The starting design is an antibody Fv modelled against an MSP domain-containing protein from Meloidogyne. Its heavy-chain loops lie across the target's strands and adjoining loops, with the light chain alongside. All structures and outcomes here are computed predictions, plausible but untested by experiment.

Target: MAVQVDPPSVQLPAGGGNVALKLVNAGLEQRFAYKLRSSNNEHYRVNPVFGFVEPNSSATISVDRLPGPPKTDDRLEICFTTVPPDAADARSLFPPGSSGDFKLDVPVAAT

Starting design: VH: EVQLVESGGGLVQPGGSLRLSCAASGFTFSEYIIHWVRQAPGKGLEWVAATDSGFGSTTYADSVKGRFTISADTSKNTAYLQMNSLRAEDTAVYYCARDLEPDTFAFDYWGQGTLVTVSS VL: DIQMTQSPSSLSASVGDRVTITCRASQSIGSYLAWYQQKPGKAPKLLIYSASSLQSGVPSRFSGSRSGTDFTLTISSLQPEDFATYYCQQYYRGATFGQGTKVEIK

Modelled complex:
Amino acid sequence: MAVQVDPPSVQLPAGGGNVALKLVNAGLEQRFAYKLRSSNNEHYRVNPVFGFVEPNSSATISVDRLPGPPKTDDRLEICFTTVPPDAADARSLFPPGSSGDFKLDVPVAAT
Amino acid sequence: EVQLVESGGGLVQPGGSLRLSCAASGFTFSEYIIHWVRQAPGKGLEWVAATDSGFGSTTYADSVKGRFTISADTSKNTAYLQMNSLRAEDTAVYYCARDLEPDTFAFDYWGQGTLVTVSS
Amino acid sequence: DIQMTQSPSSLSASVGDRVTITCRASQSIGSYLAWYQQKPGKAPKLLIYSASSLQSGVPSRFSGSRSGTDFTLTISSLQPEDFATYYCQQYYRGATFGQGTKVEIK
């Protein structure tokens, strides 16, 4: 995988909590932009939802769980696209999918 | 150009039903959350309901739960608000709106609104 | 429920004045706050999101700031077209609007 997620899945208390996700780009040359969506936008707040992962670097995303009923089958969908080195606005870089785009799903459970 | 156009408002008796439509253009409907927000005459704004047609989820304000149903037809780029058991306090201009960022309950584009009057 | 207390409920000011409108959240909402302008008979218009980020196409005389659970919208030099009602809105948990501030030009 061009970008890996650490941790690969999220566990949080249903009554609330926070965890950090790291997006790790171990590649030496290719920069990626990301867009994140949650299957449960009522109970999760994720920040930032757009950003970049530079070569040989990582990016951190904060995941907040809001109080709510336990649920074990949620996910975060993270879409990635390759970008020019000088692009400054990740939001503008998410057109419909093309060759080279890929996704990661991060399972999320709250108990 | 992003546009949202509401329709279906009108005069209805208490206990009656009405279906509102929100026709969207200029963006991929399933990649956004579509919301309904209402404003009673001379009053402030109240969020009503949301639909995420991409993940198939819906959310409702407590004031309308069990009476209103939000839905979407992605082939027509249109969201709907089915309003049942209408009450006088449901009288408002109903706006549809699009989330400004993924999975947010804040709104960058709004329609012009459609008036619903619930009166005997 | 997160309540948004907006003040003042109305104000009058002259063209060129600096105008400040405040909102207080009943609990922490981070920077999940938006400001809207609404003119009579029109839909609300987004001015500020994420407490301080200016929406594209909005004049730079508008700005937002945060201090804890207190949020401020500032119009640095009021213009005649700024006559409107302004709403704050939290979007951390659901969506809750302040009751509005009516700005009248003297």

Binder residues carry H: or L: and are numbered sequentially along each chain; unprefixed residues are the target's. H:D52 and H:D103 form salt bridges with R37, H:E101 forms one with R91, and H:F55 and H:P102 pack against the strands. Each trial modifies the reference, the best design so far.

Problem: L:R93, in CDR-L3, rests against L66. Should L:R93M be considered a predicted downgrade?

Solution: No, an upgrade, and it becomes the reference. Methionine keeps the L66 contact, and an uncharged, greasy chain probably suits that leucine better than arginine does.

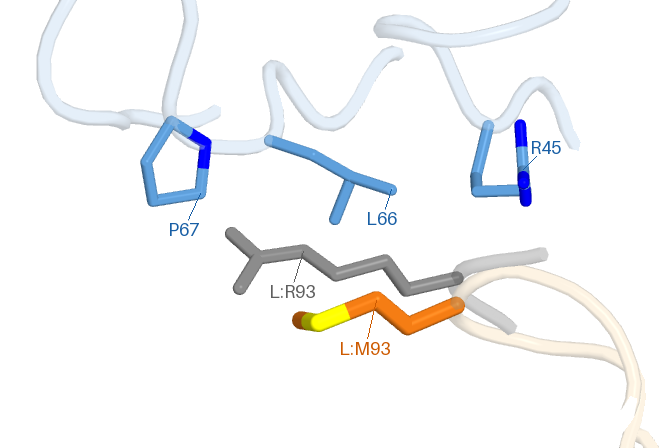
L:R93M beside R45, L66 and P67, with the old side chain gray, the new one orange and target residues blue. Only one of the repeated predictions is pictured each time, with dashes for its possible hydrogen bonds; the text goes by what most predictions agree on, which may be fewer bonds.

Problem: H:I33 touches N41, while H:F55, in CDR-H2, covers R37, S38, S39, R75 and E77. Would H:I33Q with H:F55E leave predicted binding unaffected?

Solution: No, it drops sharply, and no reliable pose emerges. Replacing a broad ring with a carboxylate near E77 may be costly, though either substitution could be responsible.

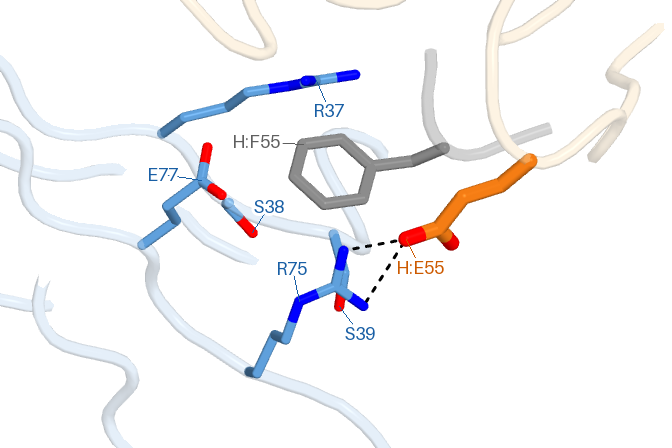
H:F55E with R37, S38, S39, R75 and E77.

Problem: H:T59 lies against E42, and L:Y32 against R45. Is H:T59H with L:Y32L predicted to improve on the reference?

Solution: No, it is a long step backward. Histidine hydrogen-bonds to N41 and E42, but leucine loses steady contact with the target. The lost ring packing may outweigh the new bonds.

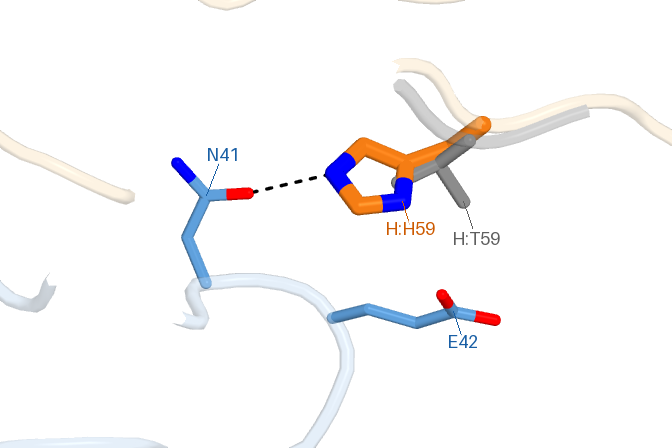
H:T59H with N41 and E42.

Problem: H:Y32 grazes P96, and H:P102, in CDR-H3, sits against K35, V49 and F50. Is complex formation favoured or disfavoured by H:Y32N with H:P102K?

Solution: Strongly disfavoured in the model, which leaves the pose uncertain. Lysine plausibly fits badly in a largely hydrophobic spot beside the positive K35, but its effect is not isolated.

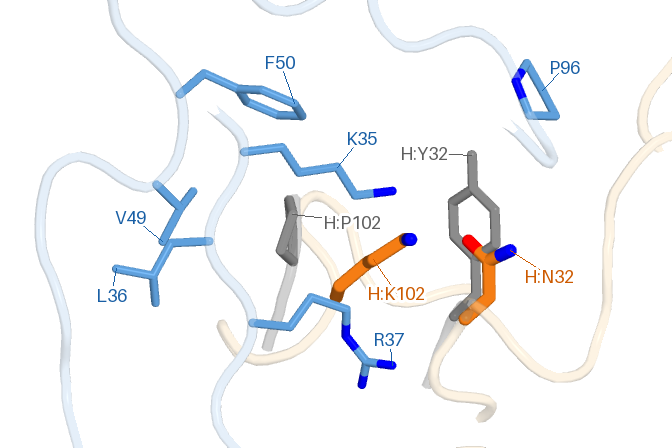
H:P102K and H:Y32N, overlaid on the reference pose, with K35, L36, R37, V49, F50 and P96.

Problem: H:E31 pairs with K35 and touches G97, H:I33 meets N41, and L:G94 brushes R45. What is the verdict on H:E31Q, H:I33Y and L:G94Q?

Solution: Highly detrimental, by prediction, with no dependable pose. Removing a charge while enlarging two residues could both weaken attraction and crowd the interface.

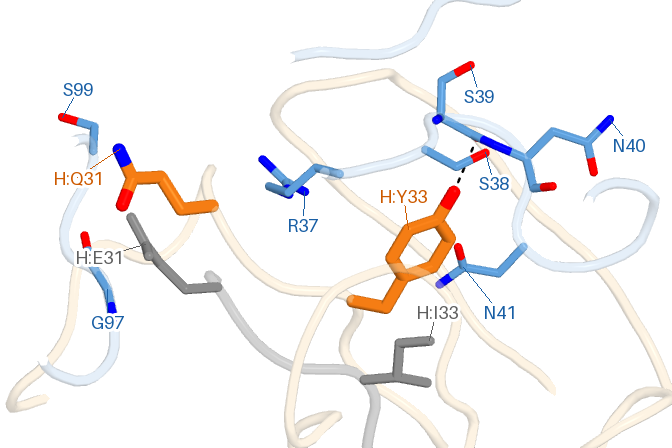
H:E31Q and H:I33Y near R37, S38, S39, N40, N41, G97 and S99.

Problem: H:F55 covers the patch around R37, H:T58 has no lasting contact, and H:E101 meets V49 and pairs with R91. Do H:F55Y, H:T58I and H:E101P improve or spoil predicted binding?

Solution: They spoil it badly. Tyrosine hydrogen-bonds to E77 and isoleucine stays clear of the target, while proline offers R91 only a backbone hydrogen bond. The missing salt bridge is one likely cost.

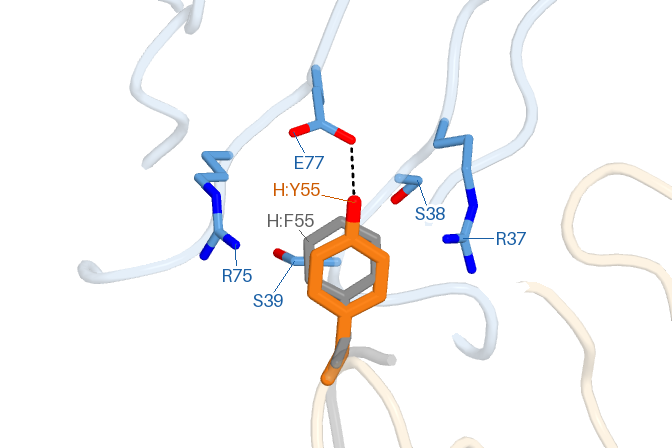
H:F55Y with R37, S38, S39, R75 and E77.

Problem: H:E31 pairs with K35, while R91 engages the backbone of H:L100 and the charge of H:E101. Is the H:E31D, H:L100D, H:E101Y variant a predicted downgrade?

Solution: Yes, a large one. H:D31 pairs with R37, H:D100 pairs with R91, and H:Y101 packs against and hydrogen-bonds to R91. However, H:D103 loses its bridge to R37, suggesting that the placement of acids matters more than their mere presence.

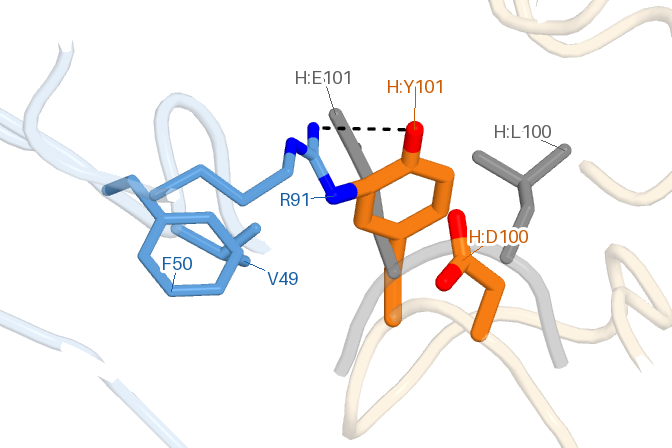
H:E101Y and H:L100D with V49, F50 and R91.

Problem: H:S57 lightly touches S39 and N41. Would H:S57A leave predicted binding unaffected?

Solution: Yes, essentially, and the reference keeps serine. Alanine still grazes S39, so the hydroxyl seems to contribute little in this pose.

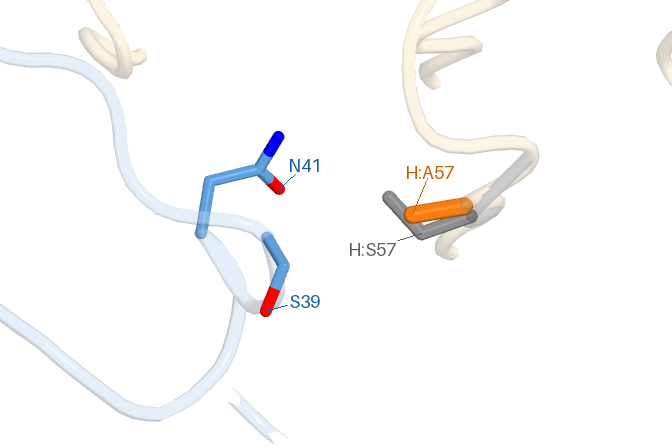
H:S57A with S39 and N41.

Problem: H:T59 packs against E42, and H:F105 against N41. Is H:T59Y with H:F105E a predicted improvement?

Solution: No, a step backward. Tyrosine hydrogen-bonds to the backbone of S39 and N41, but glutamate only skims N41 and R45. H:D52 loses its bond to N41 and H:D103 its bridge to R37, which may cancel the gains.

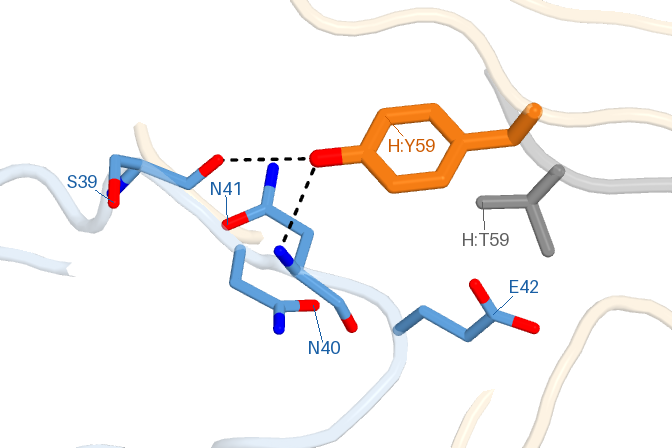
H:T59Y with S39, N40, N41 and E42.

Problem: H:T59 touches E42, whereas H:T104 and L:S31 make no steady contact. Do H:T59A, H:T104P and L:S31T favour or disfavour the modelled complex?

Solution: They favour it, and all three enter the reference. Alanine keeps E42, proline reaches N41, and L:T31 stays out of contact. The pose shifts: H:Y32 settles on P96, H:L100 packs against R91 and H:S57 bonds to the S39 backbone, while H:E31 releases K35. Proline may brace CDR-H3, but the credit cannot be divided.

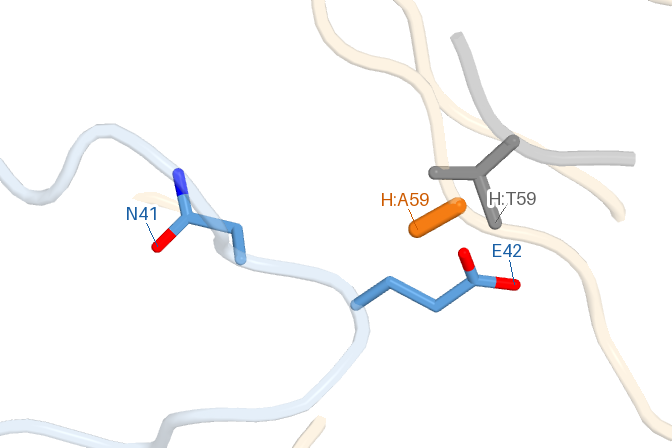
H:T59A with N41 and E42.

Problem: H:P102 now touches K35, V49, F50 and R91. What is the verdict on H:P102L?

Solution: Severely detrimental, the model predicts. Leucine keeps K35, V49 and F50 but trades R91 for R37, and H:L100 also loses R91. Hydrophobicity alone seems insufficient; proline's compact ring probably shapes the loop.

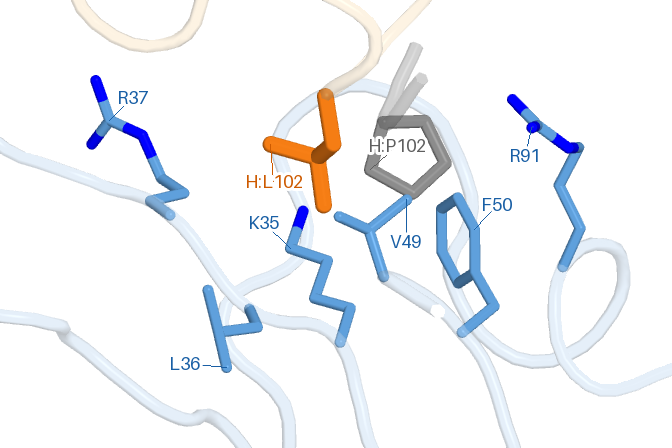
H:P102L with K35, L36, R37, V49, F50 and R91.

Problem: H:Y32 rests on P96, H:F55 spans R37 to S39 plus R75 and E77, and H:A59 meets E42. Do H:Y32G, H:F55L and H:A59S improve or spoil predicted binding?

Solution: They spoil it greatly. Glycine loses P96, leucine reaches only R37 and S39, and serine scarcely meets E42. Giving up both aromatic rings probably leaves too little packing.

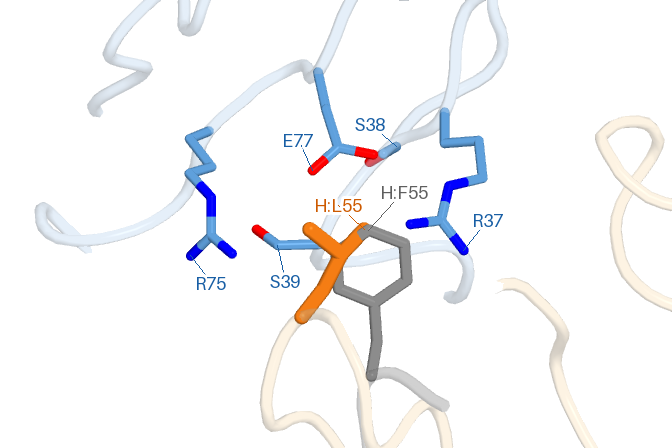
H:F55L with R37, S38, S39, R75 and E77.

Problem: H:G56 has no steady contact, and L:M93 now lies against R45 and D64. Should H:G56D with L:M93F count as a predicted downgrade?

Solution: No, an upgrade, and both join the reference. Phenylalanine covers R45, D64 and L66, while aspartate makes no lasting contact. The broader ring is the visible explanation, though aspartate could help indirectly.

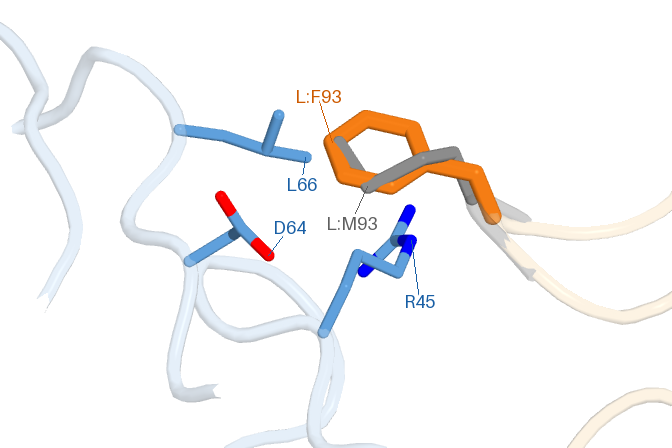
L:M93F with R45, D64 and L66.

Problem: H:E101 now pairs with K35 and bonds to R91 through its backbone, and L:F93 covers R45, D64 and L66. Would H:E101V with L:F93M leave predicted binding unaffected?

Solution: No, it falls steeply, and the model cannot settle on a pose. Methionine served in earlier references, so suspicion falls mainly on valine, which cannot form the salt bridge.

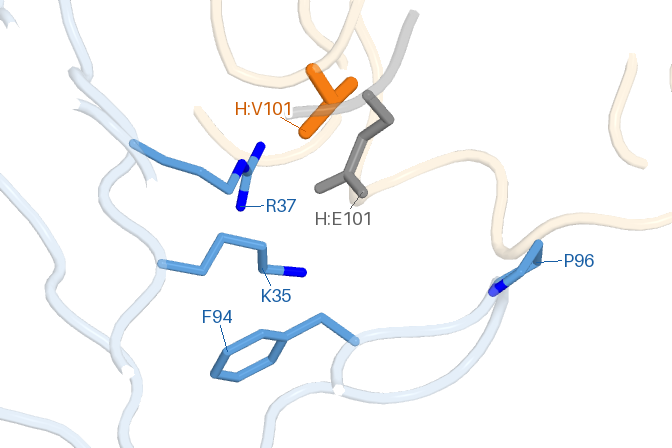
H:E101V with K35, R37, F94 and P96.

Problem: H:F55 still covers the patch around R37, and H:A59 touches E42. Is H:F55Y with H:A59T predicted to be an improvement?

Solution: No, a major step backward. Threonine keeps E42 and tyrosine bonds to E77, but the ring leaves R37, H:D52 loses its bridge there, and H:S57 releases the S39 backbone. The added bulk may displace CDR-H2.

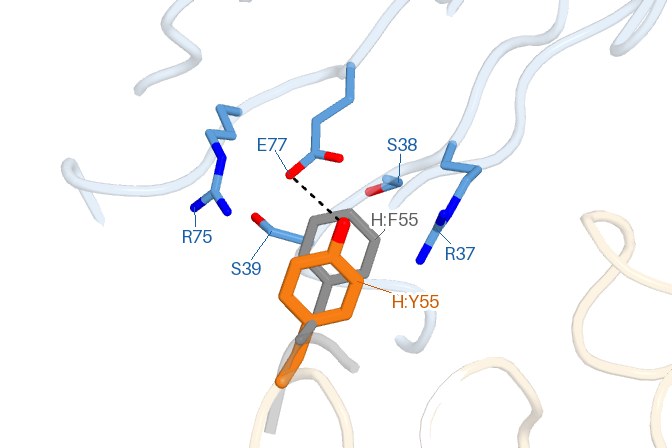
H:F55Y with R37, S38, S39, R75 and E77.

Problem: H:D52 pairs with R37, H:L100 packs against and bonds to R91, and L:S50 brushes R91. Is complex formation favoured or disfavoured by H:D52F, H:L100V and L:S50T?

Solution: Heavily disfavoured in the prediction, with no trustworthy pose. Exchanging the acid that serves R37 for a bulky ring is a plausible cause, though the other substitutions may contribute.

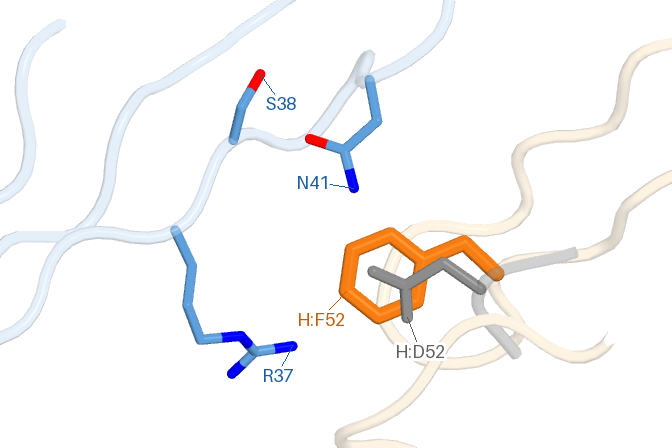
H:D52F with R37, S38 and N41.

Problem: H:Y32 touches P96, H:L100 holds R91, and L:Y92 packs against N47 with a backbone hydrogen bond. What is the verdict on H:Y32R, H:L100P and L:Y92H?

Solution: Very detrimental, as computed, and the pose is unresolved. Proline could distort CDR-H3, and arginine adds positive charge near an already basic surface, but neither is tested alone.

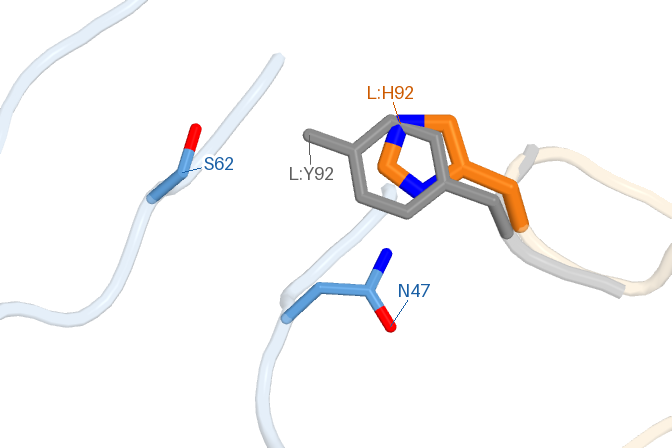
L:Y92H, overlaid on the reference pose, with N47 and S62.

The best design overall carries H:G56D, H:T59A, H:T104P, L:S31T and L:R93F. It has a confidently modelled interface and is predicted to bind far better than the start.

Final design: VH: EVQLVESGGGLVQPGGSLRLSCAASGFTFSEYIIHWVRQAPGKGLEWVAATDSGFDSTAYADSVKGRFTISADTSKNTAYLQMNSLRAEDTAVYYCARDLEPDPFAFDYWGQGTLVTVSS VL: DIQMTQSPSSLSASVGDRVTITCRASQSIGTYLAWYQQKPGKAPKLLIYSASSLQSGVPSRFSGSRSGTDFTLTISSLQPEDFATYYCQQYYFGATFGQGTKVEIK

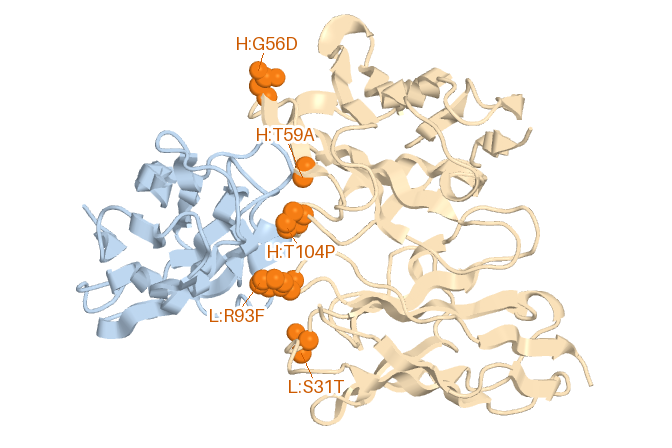
The final complex, with the target pale blue, the binder pale orange and side chains that differ from the start as orange spheres.

The predictions favour well-placed acids facing this target's basic residues: H:D52 at R37, H:E101 at K35 and H:D103 at R91. They favour phenylalanine at H:55, over R37, R75 and E77, and at L:93, over R45, D64 and L66. CDR-H3 does best with proline at H:102 against V49 and F50, H:L100 against R91, and H:P104 and H:F105 against N41. A small residue at H:59 appears to suit E42, while H:Y32 covers P96 and L:Y32 and L:Y92 meet N47.

The predictions discourage replacing H:P102, removing the acids at H:52 or H:101, shrinking the contacting aromatics, and adding bulk at H:55 or H:59 for the sake of a hydrogen bond. Most of these preferences are inferred from combined substitutions; the most direct evidence supports proline at H:102 and a hydrophobic side chain at L:93.